The target is a GIY-YIG domain-containing protein from Pseudomonadota.

Target sequence: MGIERIYFVYLLASRPFGTLYVGVTNDLIARSYDHRTGAIPGFTKKYGVHRLVWFEQHSSIETAMLREKRIKRWRREWKFNLIENTNRHWEDYYPRLLEAGWFAVRDSVGR

Starting nanobody, numbered sequentially along the chain: EVQLVESGGGVVQPGGSLRLSCVASRITISNYLMAWYRQTPGNQRDWLATILSGGSTNYADSVKGRFTVSRDNAKNTVYLQMNSLRPEDTALYYCRDILQDYWGQGTLVTVSS

All structures and changes in binding described here are computational predictions, and none has been checked by experiment.

## Design 1: L33D and Q100N

In the starting nanobody, which is the initial baseline, L33 in CDR1 rests against target W102, and Q100 in CDR3 hydrogen bonds to the backbone of target T86. The design comes out behind in the prediction and is dropped. No reliable pose emerges. Aspartate may be a poor neighbor for tryptophan, or the shorter asparagine may not reach T86.

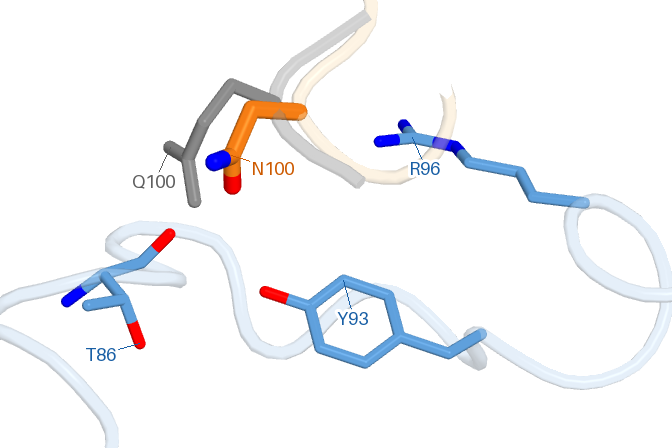
Q100N laid onto the baseline pose near target T86, Y93 and R96, with the old side chain gray, the new one orange and target residues blue. In every panel, a dashed line is a polar contact in that particular model; the text goes by what most predictions agree on, which may be fewer bonds.

## Design 2: Y32A and N58S

Binder Y32 in CDR1 has no stable contact, while N58 in CDR2 hydrogen bonds to the backbone of target G101. The prediction puts this design level with the baseline, which stays. A32 is likewise unengaged, and S58 only grazes G101, suggesting that the hydrogen bond is dispensable.

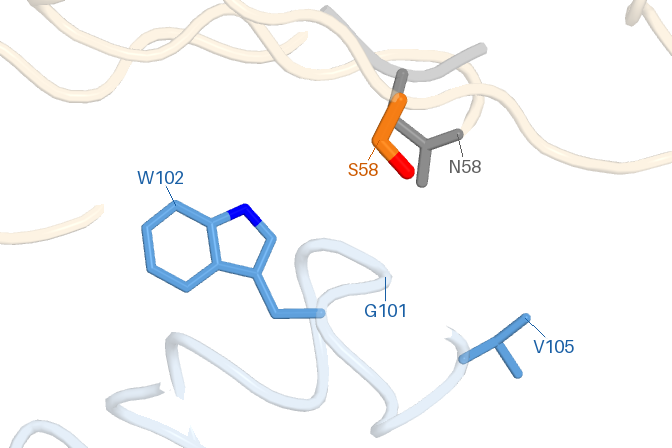
N58S with target G101, W102 and V105.

## Design 3: L33N and L99N

Binder L33 lies against target W102. L99 in CDR3 touches target F55 and Y93, and its backbone hydrogen bonds to target R96. The predicted result is a tie, so the baseline is unchanged. The nanobody docks differently, however: both asparagines hydrogen bond to target D27, and the N99 backbone bonds to W102. This says little about either substitution in the original pose.

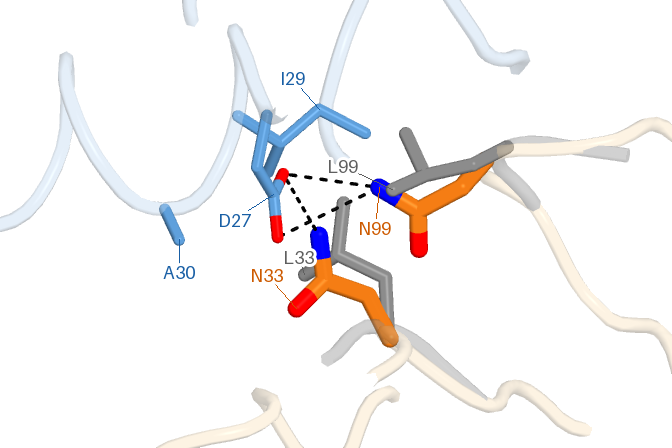
L99N and L33N near target D27, I29 and A30, with the old binder laid onto the new pose.

## Design 4: G54A and Q100E

Binder G54 in CDR2 brushes target E4 and Q57, and Q100 bonds to the target T86 backbone. The pair comes out even in the prediction and is not kept. A54 only skims Q57, and E100 keeps faint contact with target T86 and R96. Framework Y37 gains a hydrogen bond to the backbone of target E99, perhaps offsetting the lost one.

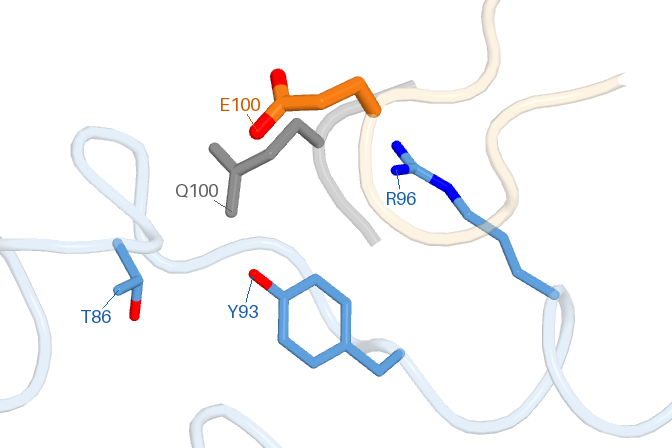
Q100E with target T86, Y93 and R96.

## Design 5: L99I and D101Y

Binder L99 sits against target F55 and Y93, with a backbone bond to target R96, which D101 in CDR3 just reaches. In the prediction this design falls behind, and the baseline stands. The pose is uncertain. Isoleucine's branching could crowd the loop, or tyrosine could remove a useful negative charge near R96.

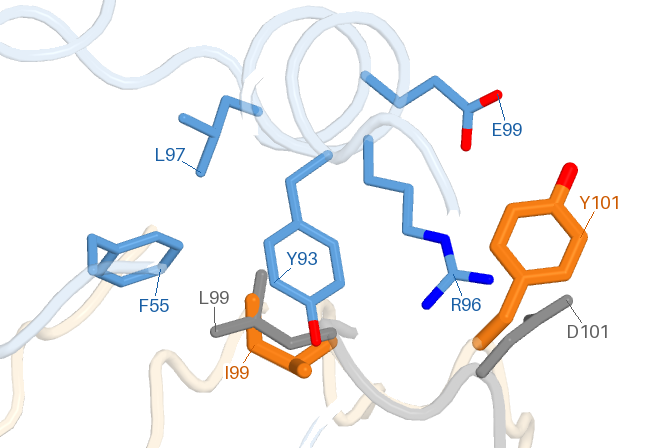
L99I and D101Y with target F55, Y93, R96, L97 and E99.

## Design 6: Y32F and R96N

Binder Y32 has no consistent partner, whereas binder R96 in CDR3 forms a salt bridge with target E99. The design comes out behind in the prediction and is set aside, with no dependable pose. Since position 32 tolerated alanine in design 2, the likelier cause is that neutral asparagine cannot replace the salt bridge.

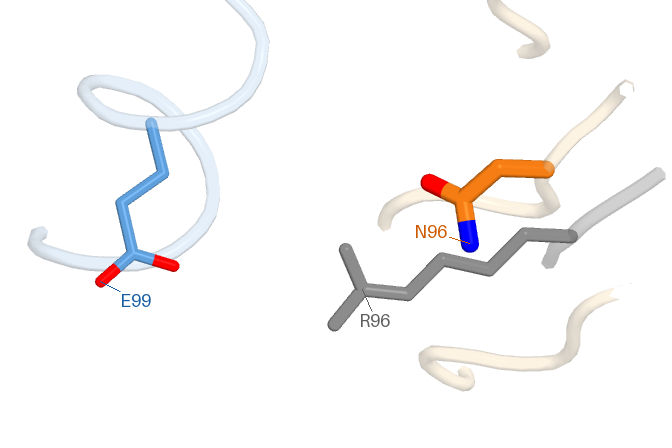
Binder R96N with target E99.

## Design 7: L52S and Q100E

Binder L52 in CDR2 leans on target W102, and Q100 bonds to the target T86 backbone. The baseline stays, as this pair comes out behind in the prediction. No convincing pose is found. Q100E was tolerated in design 4, which points to L52S: a small polar serine probably cannot cover the tryptophan as leucine does.

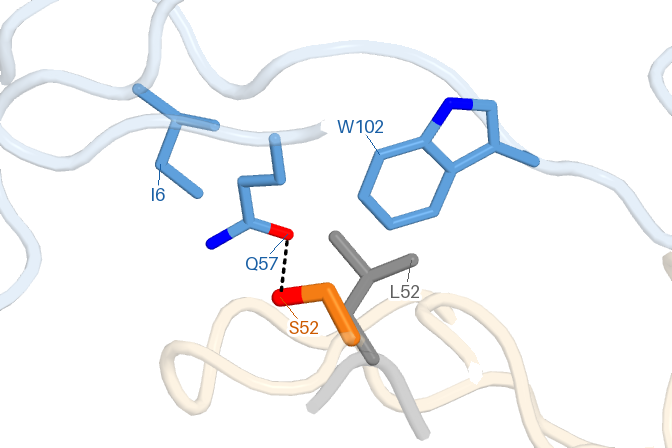
L52S with target I6, Q57 and W102.

## Design 8: Q100S and D101Y

These substitutions replace binder Q100, bonded to the target T86 backbone, and D101, at the fringe of target R96. The prediction places the design behind, and it is discarded. The pose is again unresolved. D101Y is shared with design 5, although serine's short reach could also matter.

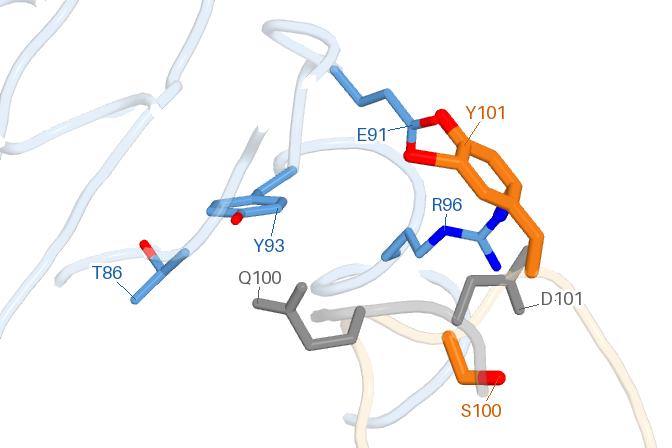
D101Y and Q100S with target T86, E91, Y93 and R96.

## Design 9: L33M and D101Y

Binder L33 contacts target W102, and D101 lightly touches target R96. This design comes out behind in the prediction and is not kept. It too lacks a reliable pose. Methionine preserves hydrophobic character, so suspicion falls on D101Y, which has now trailed with three different partners but has not been tested alone.

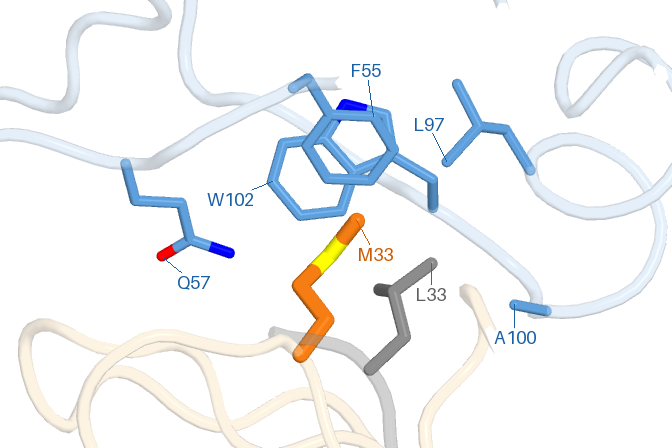
L33M with target F55, Q57, L97, A100 and W102.

## Design 10: G54L and T57Y

In CDR2, binder G54 grazes target E4 and Q57, and T57 has no lasting contact. The design comes out ahead in the prediction and becomes the baseline. L54 nestles against target Q57 and H58, adding a backbone hydrogen bond to Q57. Y57 touches target M1 and G2 and bonds to their backbone. Elsewhere, binder L52 reaches Q57 and Y37 bonds to the target E99 backbone. Leucine plausibly covers strand surface that glycine and alanine could not, though either substitution may contribute.

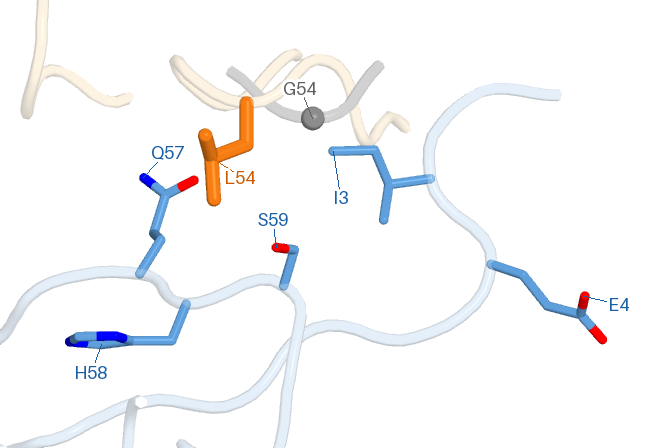
G54L with target I3, E4, Q57, H58 and S59.

## Design 11: G55L and Y57N

Binder G55 in CDR2 skims target G2 and I3, while Y57 contacts and bonds to target M1 and G2. The prediction shows no real change, and design 10 remains the baseline. L55 meets target E4 and I6, but N57 loses hold of the N-terminus. Binder L33 gains target F55, Y37 loses its bond, and the two R96 side chains draw close. Gains and losses may cancel.

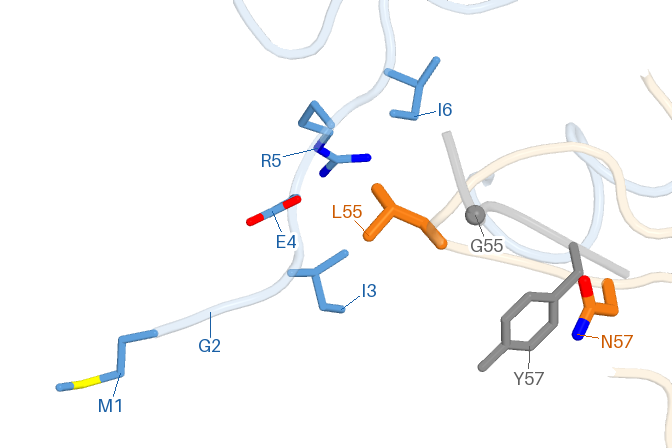
Y57N and G55L with target M1 through I6.

## Design 12: L33Q and G55Q

Binder L33 rests on target W102, and G55 is marginally near target G2 and I3. This pair comes out level in the prediction and is not adopted. Q33 still lies against W102, Q55 just reaches target E4, and binder Y37 shifts its bond to the target E99 side chain. Glutamine seems long enough to stand in for leucine at 33.

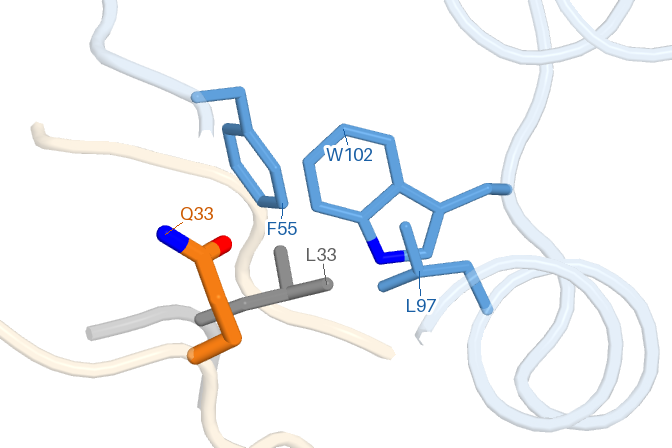
L33Q with target F55, L97 and W102.

## Design 13: Y57L and I98V

Binder Y57 engages target M1 and G2, and I98 in CDR3 sits against target R96 and A100. The design comes out far ahead in the prediction, and both substitutions enter the baseline. L57 has no stable contact. V98 keeps both neighbors and adds a backbone hydrogen bond to target R96, while binder L54 extends to target I6. The smaller valine may let CDR3 settle closer to the helix, and the N-terminal contacts appear expendable. The two effects cannot be separated.

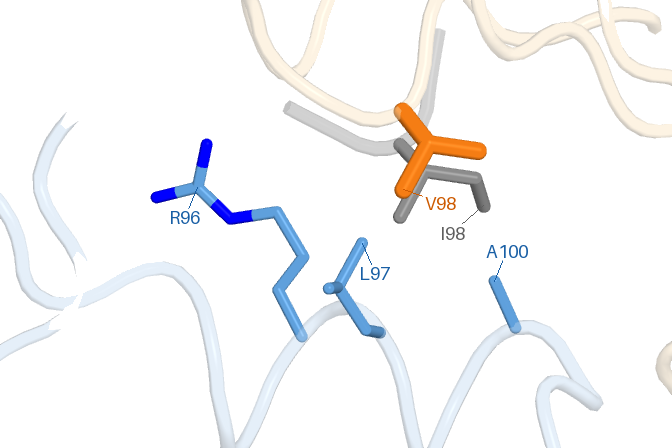
I98V with target R96, L97 and A100.

## Design 14: V98I and L99R

Binder V98 touches target R96 and A100, L99 touches target F55 and Y93, and both backbones bond to target R96. The prediction puts this design far behind, so design 13 stays. The pose shifts, yet these contacts survive, and R99 adds a bond to the F55 backbone. The contacts do not explain the drop. A bulky positive charge near target R96 may be costly, as may restoring isoleucine.

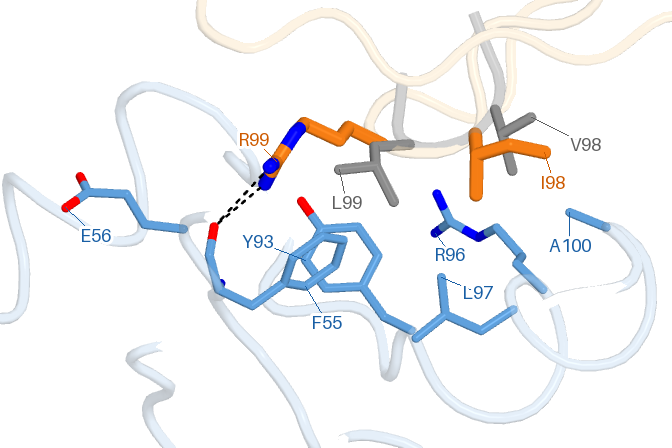
L99R and V98I with target F55, E56, Y93, R96, L97 and A100.

## Design 15: I29V and Y32K

In CDR1, binder I29 brushes target T86. Y32 now lies against target Q57 and makes a backbone hydrogen bond to it. The pair comes out behind in the prediction and is dropped. Neither new residue holds a contact, binder L52 loses Q57, and L54 loses target I6 and S59. Tyrosine, idle in the starting pose, may now help brace CDR2.

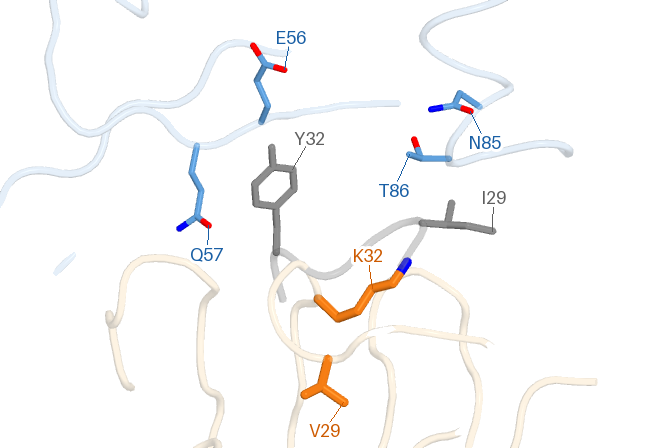
Y32K and I29V with target E56, Q57, N85 and T86.

## Design 16: L52P and L54S

Binder L52 contacts target Q57 and W102. L54 covers target I6, Q57, H58 and S59, with a backbone bond to Q57. Predicted binding falls far behind the baseline, which is retained. P52 keeps only W102, S54 keeps only a hydrogen bond to Q57, and binder S53 and V98 lose backbone bonds. Serine probably sacrifices too much packing, and proline may distort the loop.

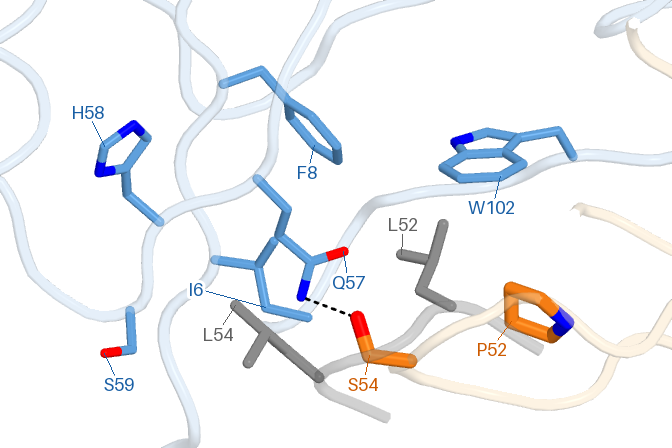
L54S and L52P with target I6, F8, Q57, H58, S59 and W102.

## Design 17: Y32V and S56G

Binder Y32 touches and bonds to target Q57, while S56 in CDR2 has no regular partner. This design comes out far behind in the prediction and is discarded. V32 disengages, and G56 only grazes target I6. Binder L54 loses I6, N58 loses target F103, and V98 loses its backbone bond. As in design 15, removing tyrosine may loosen this baseline's interface, though glycine's flexibility could contribute.

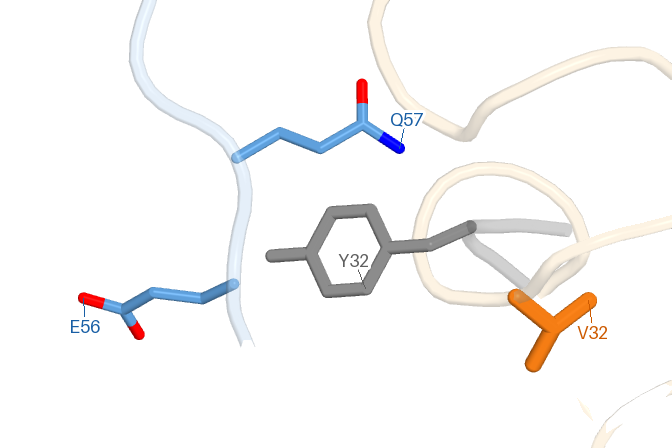
Y32V with target E56 and Q57.

## Design 18: N58G and L99N

Binder N58 bonds to the target G101 backbone and touches F103. L99 contacts target F55 and Y93, with a backbone bond to target R96. The design comes out ahead in the prediction and becomes the baseline. The pose shifts: G58 skims target A104 and V105, and N99 makes backbone bonds to both Y93 and R96. Binder Y32 gains target T86, L33 gains F55 and W47 gains A104, while L33 and L52 leave W102 and L54 leaves I6. Losing the side chain at 58 may make room for this reseating, which L99N did not produce in design 3.

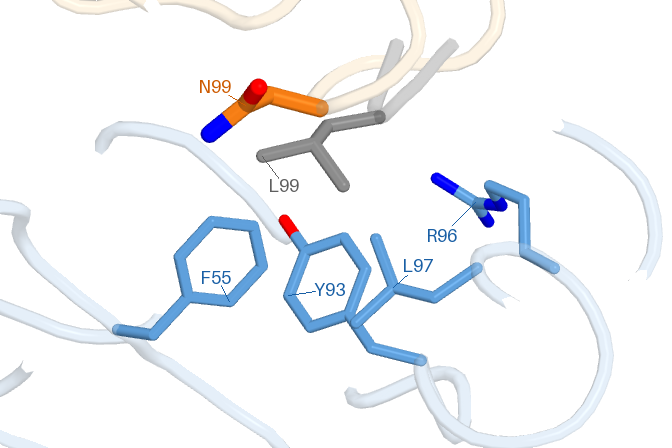
L99N with target F55, Y93, R96 and L97.

## What the target favors

Design 18 is the best overall, far ahead of the start in the prediction and with a confidently modelled interface. It carries G54L, T57L, N58G, I98V and L99N.

Final sequence: EVQLVESGGGVVQPGGSLRLSCVASRITISNYLMAWYRQTPGNQRDWLATILSLGSLGYADSVKGRFTVSRDNAKNTVYLQMNSLRPEDTALYYCRDVNQDYWGQGTLVTVSS

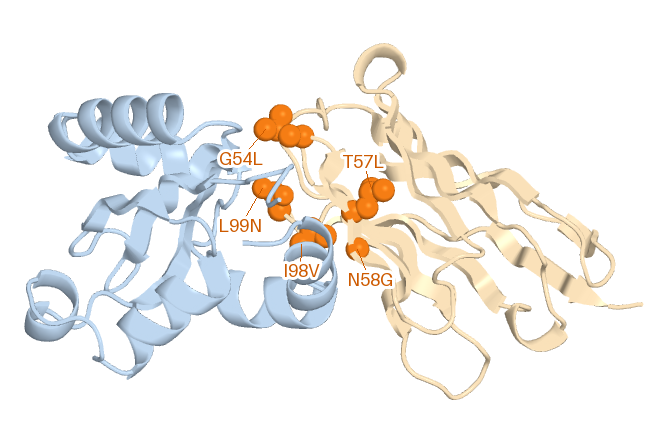
The final complex, with the target pale blue, the binder pale orange and side chains that differ from the start as orange spheres.

Along the target's Q57 to S59 stretch, the predictions favor leucines at binder 52 and 54, with hydrogen bonds from binder S53 and L54 to Q57. Position 57 needs no aromatic ring: leucine serves, finally bonding through its backbone to target S108.

Against the helical surface from target Y93 to V105, they favor compact residues at binder 98 and 99, here valine and asparagine, that make backbone hydrogen bonds, together with glycine at 58. Binder R96 and Y37 hold target E99, while W47 and T50 bond to the A100 backbone. Binder Y32 and Q100 meet target T86, and L33 supplies a nonpolar partner for F55.

The predictions discourage serine at binder 52 or 54, proline at 52, aspartate at 33, arginine at 99, tyrosine at 101, loss of the R96 salt bridge, and replacing Y32 once it is engaged. Every substitution was tested in a pair, so these preferences remain inferences.